User: The target is the bacterial ribonuclease VapC: MYLFDTDVITNLLKKMPSPTLIRRLENIRHEDQFITVVTVAEIIYGAEKSHRPEYHLKNLEEILLPTVSVLDFDIRAAYIAGNIRAYLEKAGVLIAWADIQIAAIAMTHDMTLVTGNLKHFSRISGLKVENWLMD

The starting minibinder is: MPPWRIRLEVERDGEVRTRVVRFPRARDLRAALERAGIDPRDILPRASLEYDGEPGSPLLKWALIQSLR

In silico complex, binder last:
């Protein structure tokens, strides 16, 4: 089971997405593909800032959300996220709160986090991480 | 037979028609639409995608439709 971080979604929307990302998405089952409510909020933010908010919001609502599995930031993830944040602050490591939340959700469900920033997330102990943007 | 199959709703002159397009690779979608005489600007935000008779990736389907504009 794979949880896709926001930078992977951003790459997929580029004019020329990573060929490795596309090939891997073609080869995994659709029910094994997850995003979080944190990423949904970031997609909505991007759509509202665009020149065509209505078009992008309608695509999100009618094409993506009915078919992709979206994970909530629940009480279990909140405990994990709080612990990660406190640990990283004591170590002098700066990771965005949104990234800590996504990592915590992945750990709650024992999922592999797919990201282009392997060094960033490897600082979180117990998190399974893969980079699908390399090639 | 190309493994990708997309089912689209296309609106032109107030009329909505269902169109089905097959293509060999994800990157070939725009060329396949051109050969079918489908203007991407007429495509409604509703689609179903299959690869080799199985449901396609939700993320890839969404990205492909987004890329048409």
């Amino acid at each position: 089971m794979y949880l896709f971080d926001t930078d992977v979604i951003t790459n997929l929307l580029k004019k020329m997405p990573s060929p490795t990302l596309i090939r891997r998405l073609e080869n995994i089952r659709h029910e094994d593909q997850f995003i979080t409510v944190v990423t949904v909020a970031e997609i909505i933010y991007g759509a509202e800032k665009s020149h065509r908010p209505e078009y992008h919001l309608k695509n999100l609502e009618e094409i993506l959300l009915p078919t992709v599995s979206v994970l909530d930031f629940d009480i279990r993830a909140a405990y994990i996220a709080g612990n990660i944040r406190a640990y990283l602050e004591k170590a002098g490591v700066l990771i965005a709160w949104a990234d800590i939340q996504i990592a915590a959700i992945a750990m709650t469900h024992d999922m592999t986090l797919v990201t282009g920033n392997l060094k960033h997330f490897s600082r979180i102990s117990g998190l399974k991480v893969e980079n699908w943007l390399m090639d | 037979m190309p493994p990708w199959r997309i089912r689209l709703e296309v609106e032109r002159d107030g009329e909505v028609r269902t169109r089905v397009v097959r293509f060999p690779r994800a990157r070939d979608l725009r060329a396949a639409l051109e050969r079918a005489g489908i203007d991407p600007r007429d495509i409604l935000p509703r689609a179903s995608l299959e690869y080799d008779g199985e449901p396609g990736s939700p993320l890839l389907k969404w990205a492909l439709i987004q890329s048409l504009r």

Reply: Every structure and effect on binding described here comes from computation, not experiment.

User: The first candidate is L60→N, in the binder's second helix. Should I expect it to leave binding intact, or change it?

Reply: Expect a change for the worse. Neither the start nor this candidate can be placed reliably on the target, so there are no contacts to explain the difference. The start remains the parent, the best design so far and the one that receives the next edit.

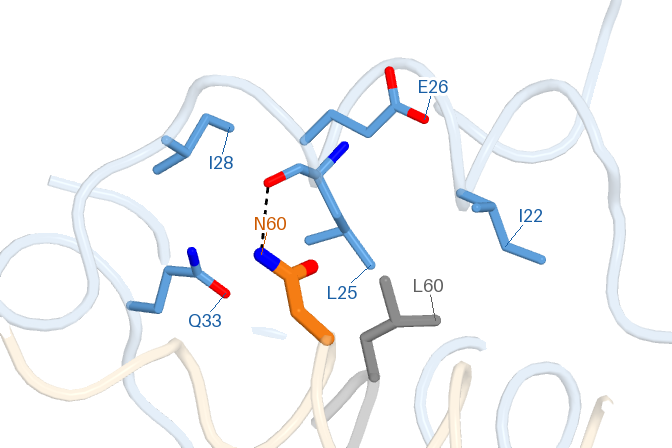
L60→N near target I22, L25 and E26, with the old side chain gray, the new one orange and target residues blue. Here and below, any dashes link polar atoms that lie close in one sampled model; some don't hold up in repeat predictions, and the text doesn't count them.

User: Y51→R is in the third strand, where the tyrosine has no dependable contacts to go by. Does it hurt or help?

Reply: It helps predicted binding and becomes the parent. The binder now takes a definite position, with R51 hydrogen bonding to target N27 and the backbone of target E26. Arginine's long, flexible side chain may help it reach these polar partners.

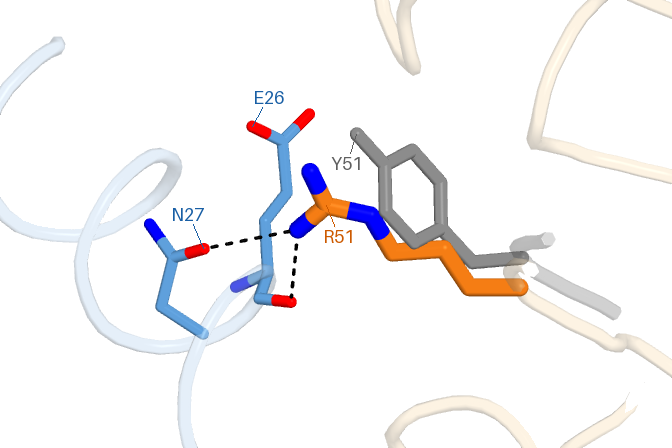
Y51→R beside target E26 and N27.

User: In this parent, binder L60 rests against target E26. Does L60→Y favour or disfavour binding?

Reply: It strongly disfavours predicted binding, and the binder no longer docks convincingly. The aromatic ring may be too bulky for the space that leucine occupies. L60 stays.

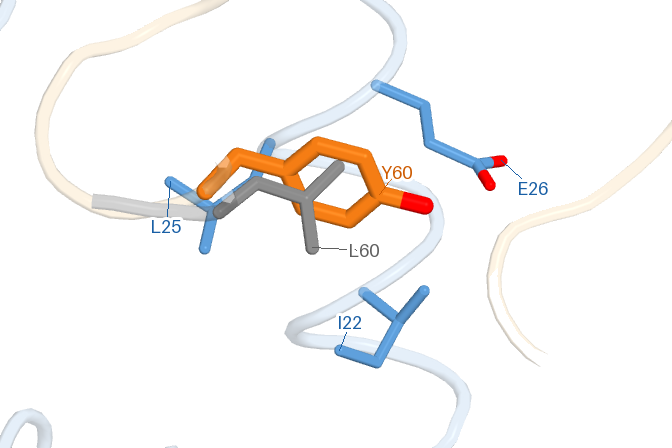
L60→Y laid onto the parent's pose, near target I22, L25 and E26.

User: Binder R69, at the C-terminus, touches target Y55 and lies close to the positive charge of target R52. Should I expect R69→D to change binding?

Reply: Yes, for the better in the prediction. D69 forms a salt bridge with target R52, hydrogen bonds to target H51 and H56, and packs against the latter. Binder Q66 also gains a hydrogen bond to target H56, while binder P45 loses contact with target I63. Relief of the repulsion between two arginines is a likely reason for the gain. D69 is carried forward.

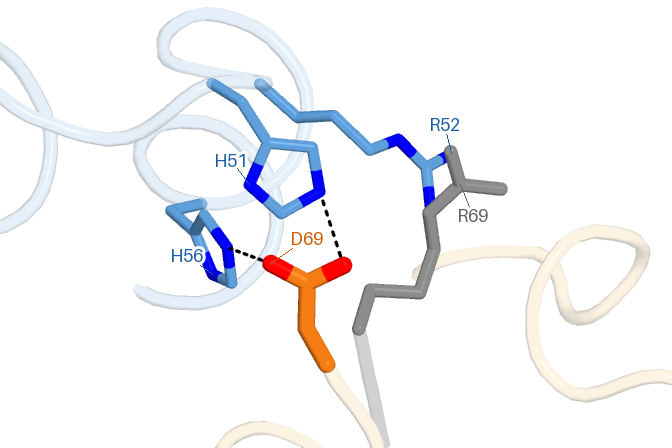
R69→D with target H51, R52 and H56, the old binder laid onto the new pose.

User: Binder L60 now only grazes target I22. Say whether L60→E hurts or helps.

Reply: It hurts modelled binding, so the parent stands. E60 packs against target I22 but brings a negative charge near target E26. Binder I43, P45 and R46 pick up contacts with target R52, Y55 and N59, while binder W4, S57 and L59 lose theirs with target E26, Q33 and I9. Charge repulsion may be shifting the binder into a poorer fit.

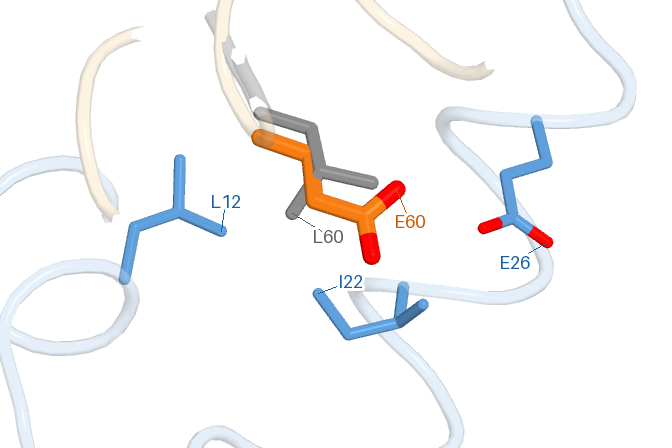
L60→E among target L12, I22 and E26.

User: Binder P58, early in the second helix, lies against target H30 and T67. Comment on whether P58→L favours binding.

Reply: It is predicted to disfavour binding heavily, leaving no reliable placement. Proline's compact, rigid ring probably suits both the start of the helix and the surface it meets, so P58 is retained.

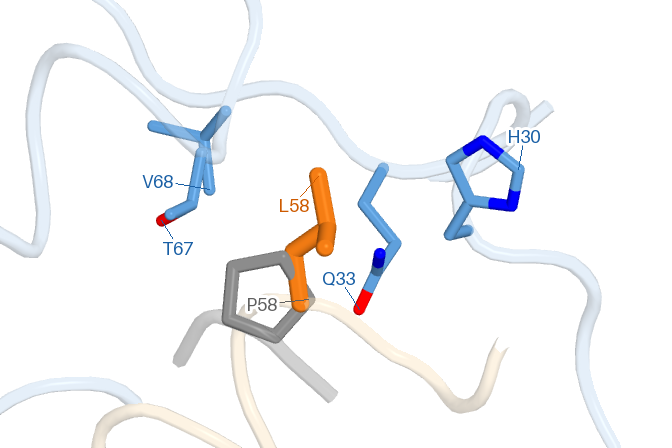
P58→L with target H30, Q33, T67 and V68.

User: Binder W62, in the middle of that helix, contacts target I9, L13, I43, N59, I63 and L64. Would W62→Y leave binding intact?

Reply: No, computed binding gets worse. Tyrosine touches target L13, N59, L60, I63 and L64, but no longer reaches I9 or I43. A smaller ring bearing a hydroxyl seems to fill this largely hydrophobic pocket less well. The parent keeps its tryptophan.

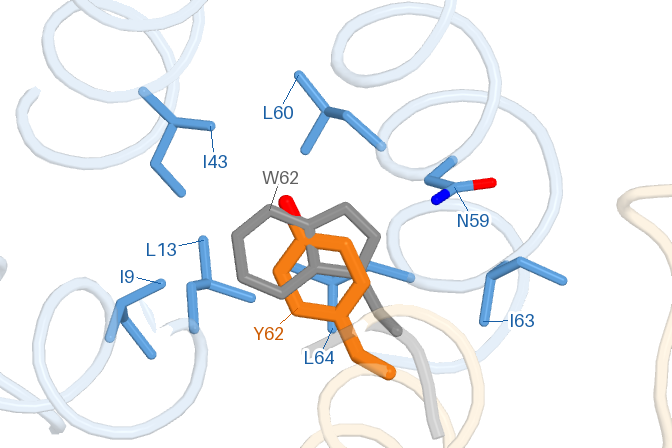
W62→Y amid target I9, L13, I43, N59, L60, I63 and L64.

User: On the same helix, binder L59 nestles against target F4, I9 and V68. Does L59→E help or hurt?

Reply: It hurts predicted binding severely and is dropped. No trustworthy complex emerges, plausibly because burying a carboxylate among nonpolar side chains strips away its water without offering a partner in return.

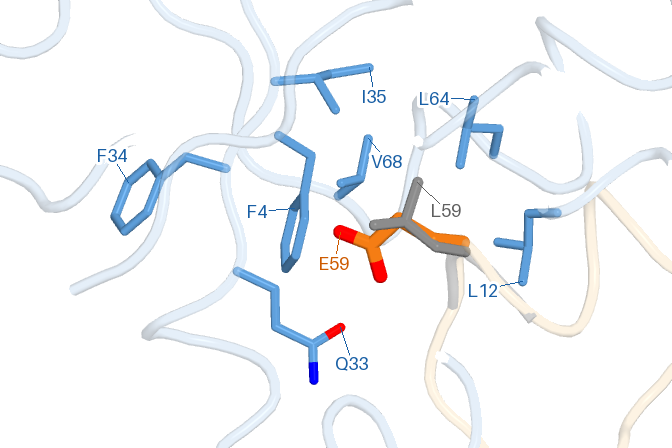
L59→E laid onto the parent's pose, near target F4, L12, I35 and V68.

User: Binder A63, a helical turn along, touches target L12. Does A63→I favour or disfavour binding?

Reply: It disfavours binding in the model, although isoleucine touches both target L12 and L13. The contacts do not explain the loss. A β-branched side chain may crowd the interface or suit the helix less well than alanine, which stays.

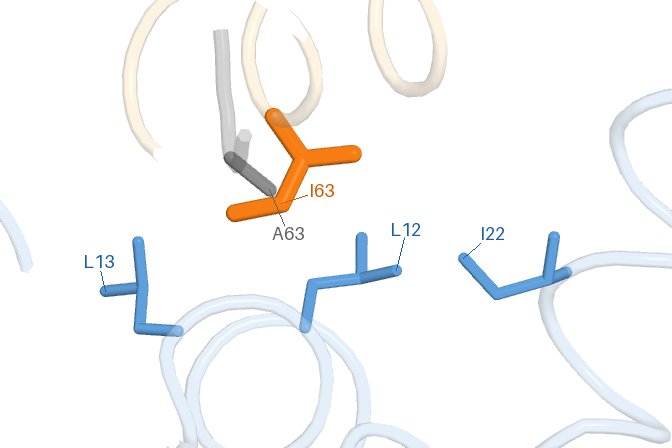
A63→I beside target L12, L13 and I22.

User: Binder R51 makes only glancing contact with target E26 in the current parent. Should I expect the reversal, R51→Y, to leave binding intact?

Reply: Expect it to worsen binding. Tyrosine also just brushes target E26, so the local contacts say little. Binder L59 loses its contact with target I9, which hints at an indirect effect on how the binder sits. R51 is kept.

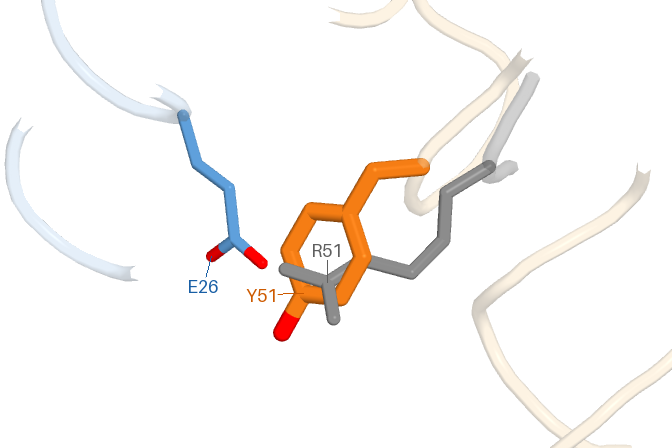
R51→Y next to target E26.

User: R51→L/L59→D changes both that strand arginine and the binder leucine facing target F4, I9 and V68. Does the pair hurt or help?

Reply: It hurts greatly in the prediction, with no settled binding position, and neither edit is kept. Their effects cannot be separated, though the result for L59→E makes an acid in the hydrophobic patch a reasonable suspect.

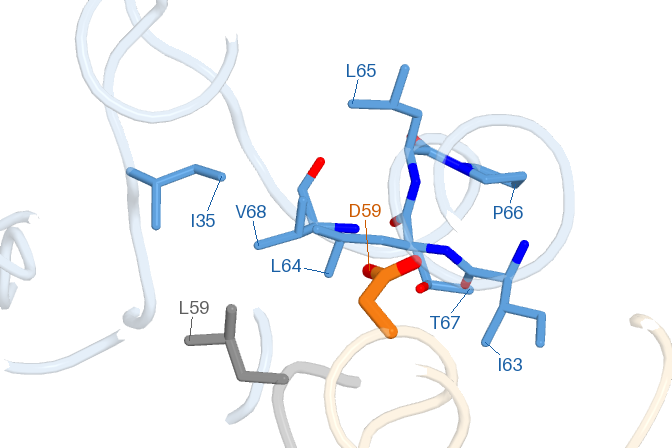
L59→D laid onto the parent's pose, near target I35, L64, T67 and V68.

User: Binder P55, in the loop before the second helix, leans on target H30. Is P55→Q favourable or unfavourable for binding?

Reply: Neither, as predicted binding is about the same. Q55 still touches target H30 and adds a backbone hydrogen bond to it, while binder P45 gains contact with target E62. This loop position appears to tolerate either side chain, and the parent is unchanged.

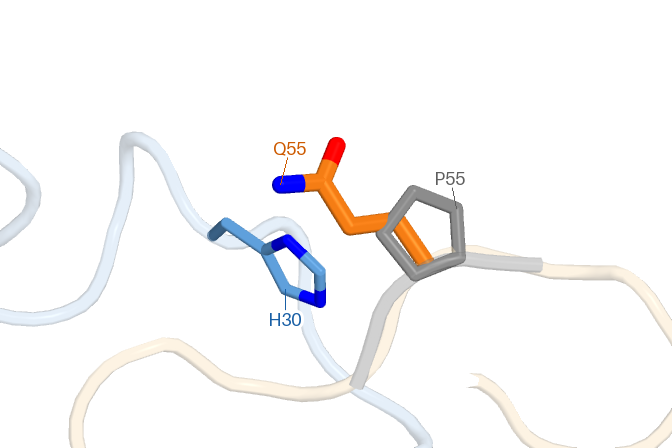
P55→Q beside target H30.

User: Binder A26, in the first helix, skims target I22. Binder Q66, in the second, touches target L13 and hydrogen bonds to target H56 and N59. Should I expect A26→P/Q66→E to change binding?

Reply: Yes, the computed change is for the better, and both edits enter the parent. P26 sits more fully against target I22, while E66 keeps the glutamine's contacts and adds packing against target H56. Binder P45 gains contact with target E62 and I63, and the backbone of binder G56 hydrogen bonds to target H30. A closer fit at either site could be responsible, so neither edit can be credited alone.

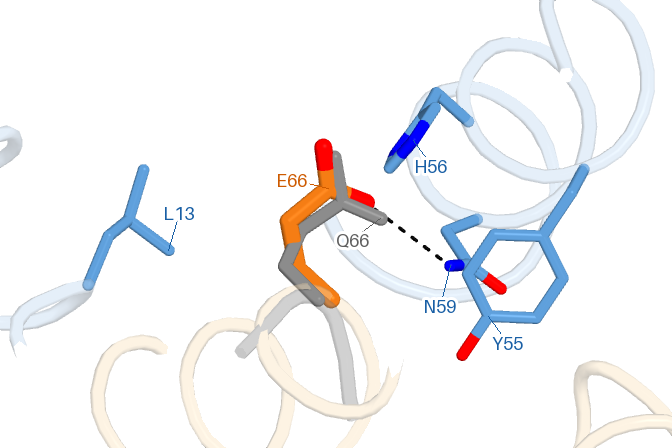
Q66→E with target L13, Y55, H56 and N59.

User: Binder P58 now meets target H30, T67 and V68. Say whether P58→S helps or hurts.

Reply: It hurts predicted binding. Serine keeps only the contact with target T67, and binder S57 loses its hydrogen bond to target Q33. Since both a larger and a smaller replacement fare worse, proline's particular shape and rigidity probably matter. It remains in place.

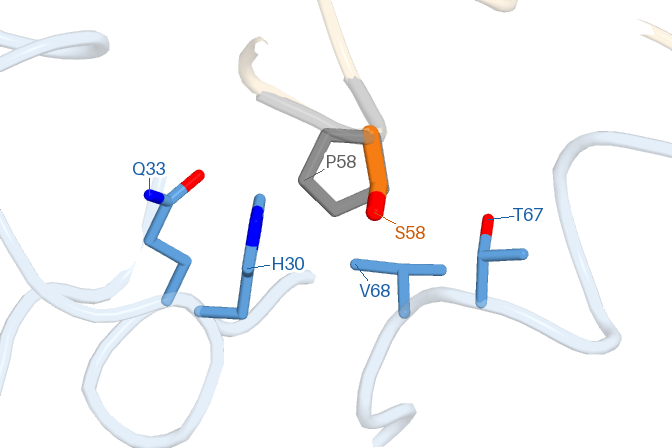
P58→S with target H30, Q33, T67 and V68.

User: Binder W4, in the first strand, lies across target I22 and E26. Does W4→V favour or disfavour binding?

Reply: It sharply disfavours modelled binding, and the binder's placement becomes uncertain. Valine is probably too short to cover the same surface, and the tryptophan may also support the binder's own fold. W4 stays.

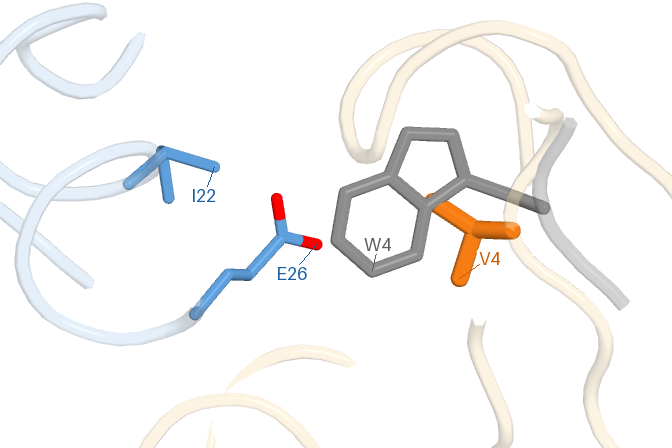
W4→V near target I22 and E26.

User: Binder D69 touches target R52, Y55 and H56, with a salt bridge to R52 and a hydrogen bond to H56. Would D69→L leave binding intact, or change it?

Reply: It is predicted to change it for the better, making this the new parent. Leucine gives up those polar bonds but packs against target R52 and Y55, and the backbone of binder P55 gains a hydrogen bond to target H30. This suggests that aspartate's advantage over arginine lies mainly in removing a positive charge. An exposed salt bridge competes with water and can be worth less than nonpolar packing.

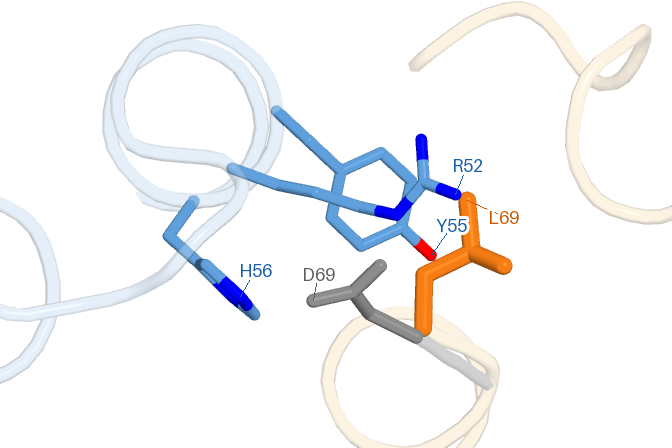
D69→L beside target R52, Y55 and H56.

User: Binder W62 still sits among target I9, L13, I43, N59, I63 and L64. Does W62→F hurt or help?

Reply: It hurts computed binding and is not adopted. Phenylalanine retains target I43, N59 and L64 but loses I9, L13 and I63. It falls short even without tyrosine's hydroxyl, so the size of tryptophan's double ring is the likelier explanation for both results.

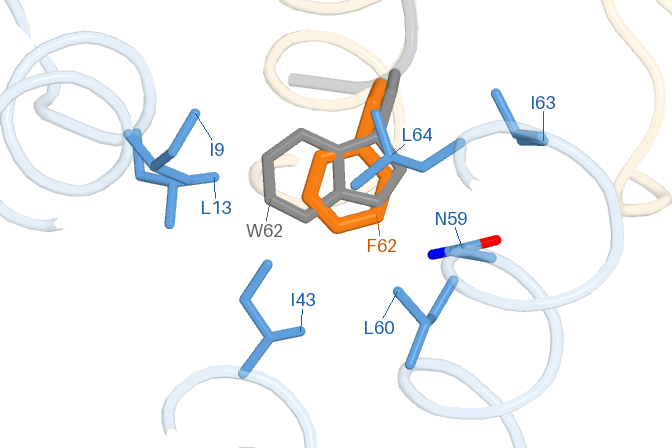
W62→F amid target I9, L13, I43, N59, I63 and L64.

User: Which design ranks best overall?

Reply: The one carrying A26→P/Y51→R/Q66→E/R69→L, which is predicted to bind far better than the start and has a confidently modelled interface: MPPWRIRLEVERDGEVRTRVVRFPRPRDLRAALERAGIDPRDILPRASLERDGEPGSPLLKWALIESLL

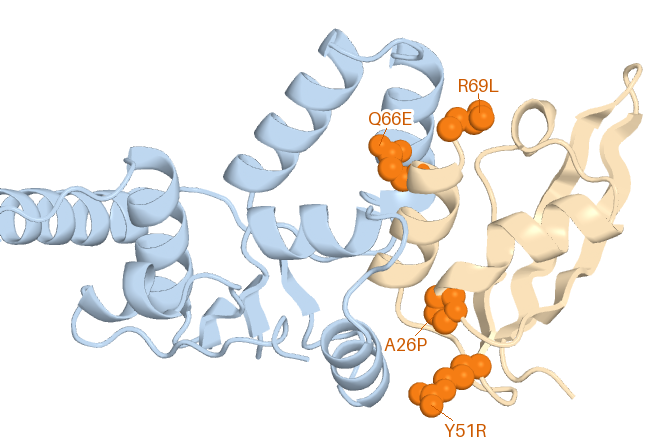
The final complex, with the target pale blue, the binder pale orange and the side chains that differ from the start as orange spheres.

User: What does this target want from a binder?

Reply: The predictions favour a helix with a closely fitted hydrophobic face. Binder W62 fills the pocket around target I9, L13, I43 and I63, binder L59 covers target F4, I9 and V68, and binder P58 meets target H30, T67 and V68. Alongside them, the preferred binder residues are a small alanine at 63, a medium-sized nonpolar leucine at 60 and a broad tryptophan at 4.

Around that core, they favour arginine at binder position 51, although it has no clear contact in the final complex, and leucine at 69, against target R52 and Y55. Binder P26 and E66 are supported as a pair, the first touching target I22 and the second hydrogen bonding to target H56 and N59. Binder position 55 accepts proline or glutamine.

The predictions argue against shrinking binder W4 or W62, replacing P58, putting an acid at 59, adding polarity or bulk at 60, using isoleucine at 63, or leaving a positive charge at 69 beside target R52.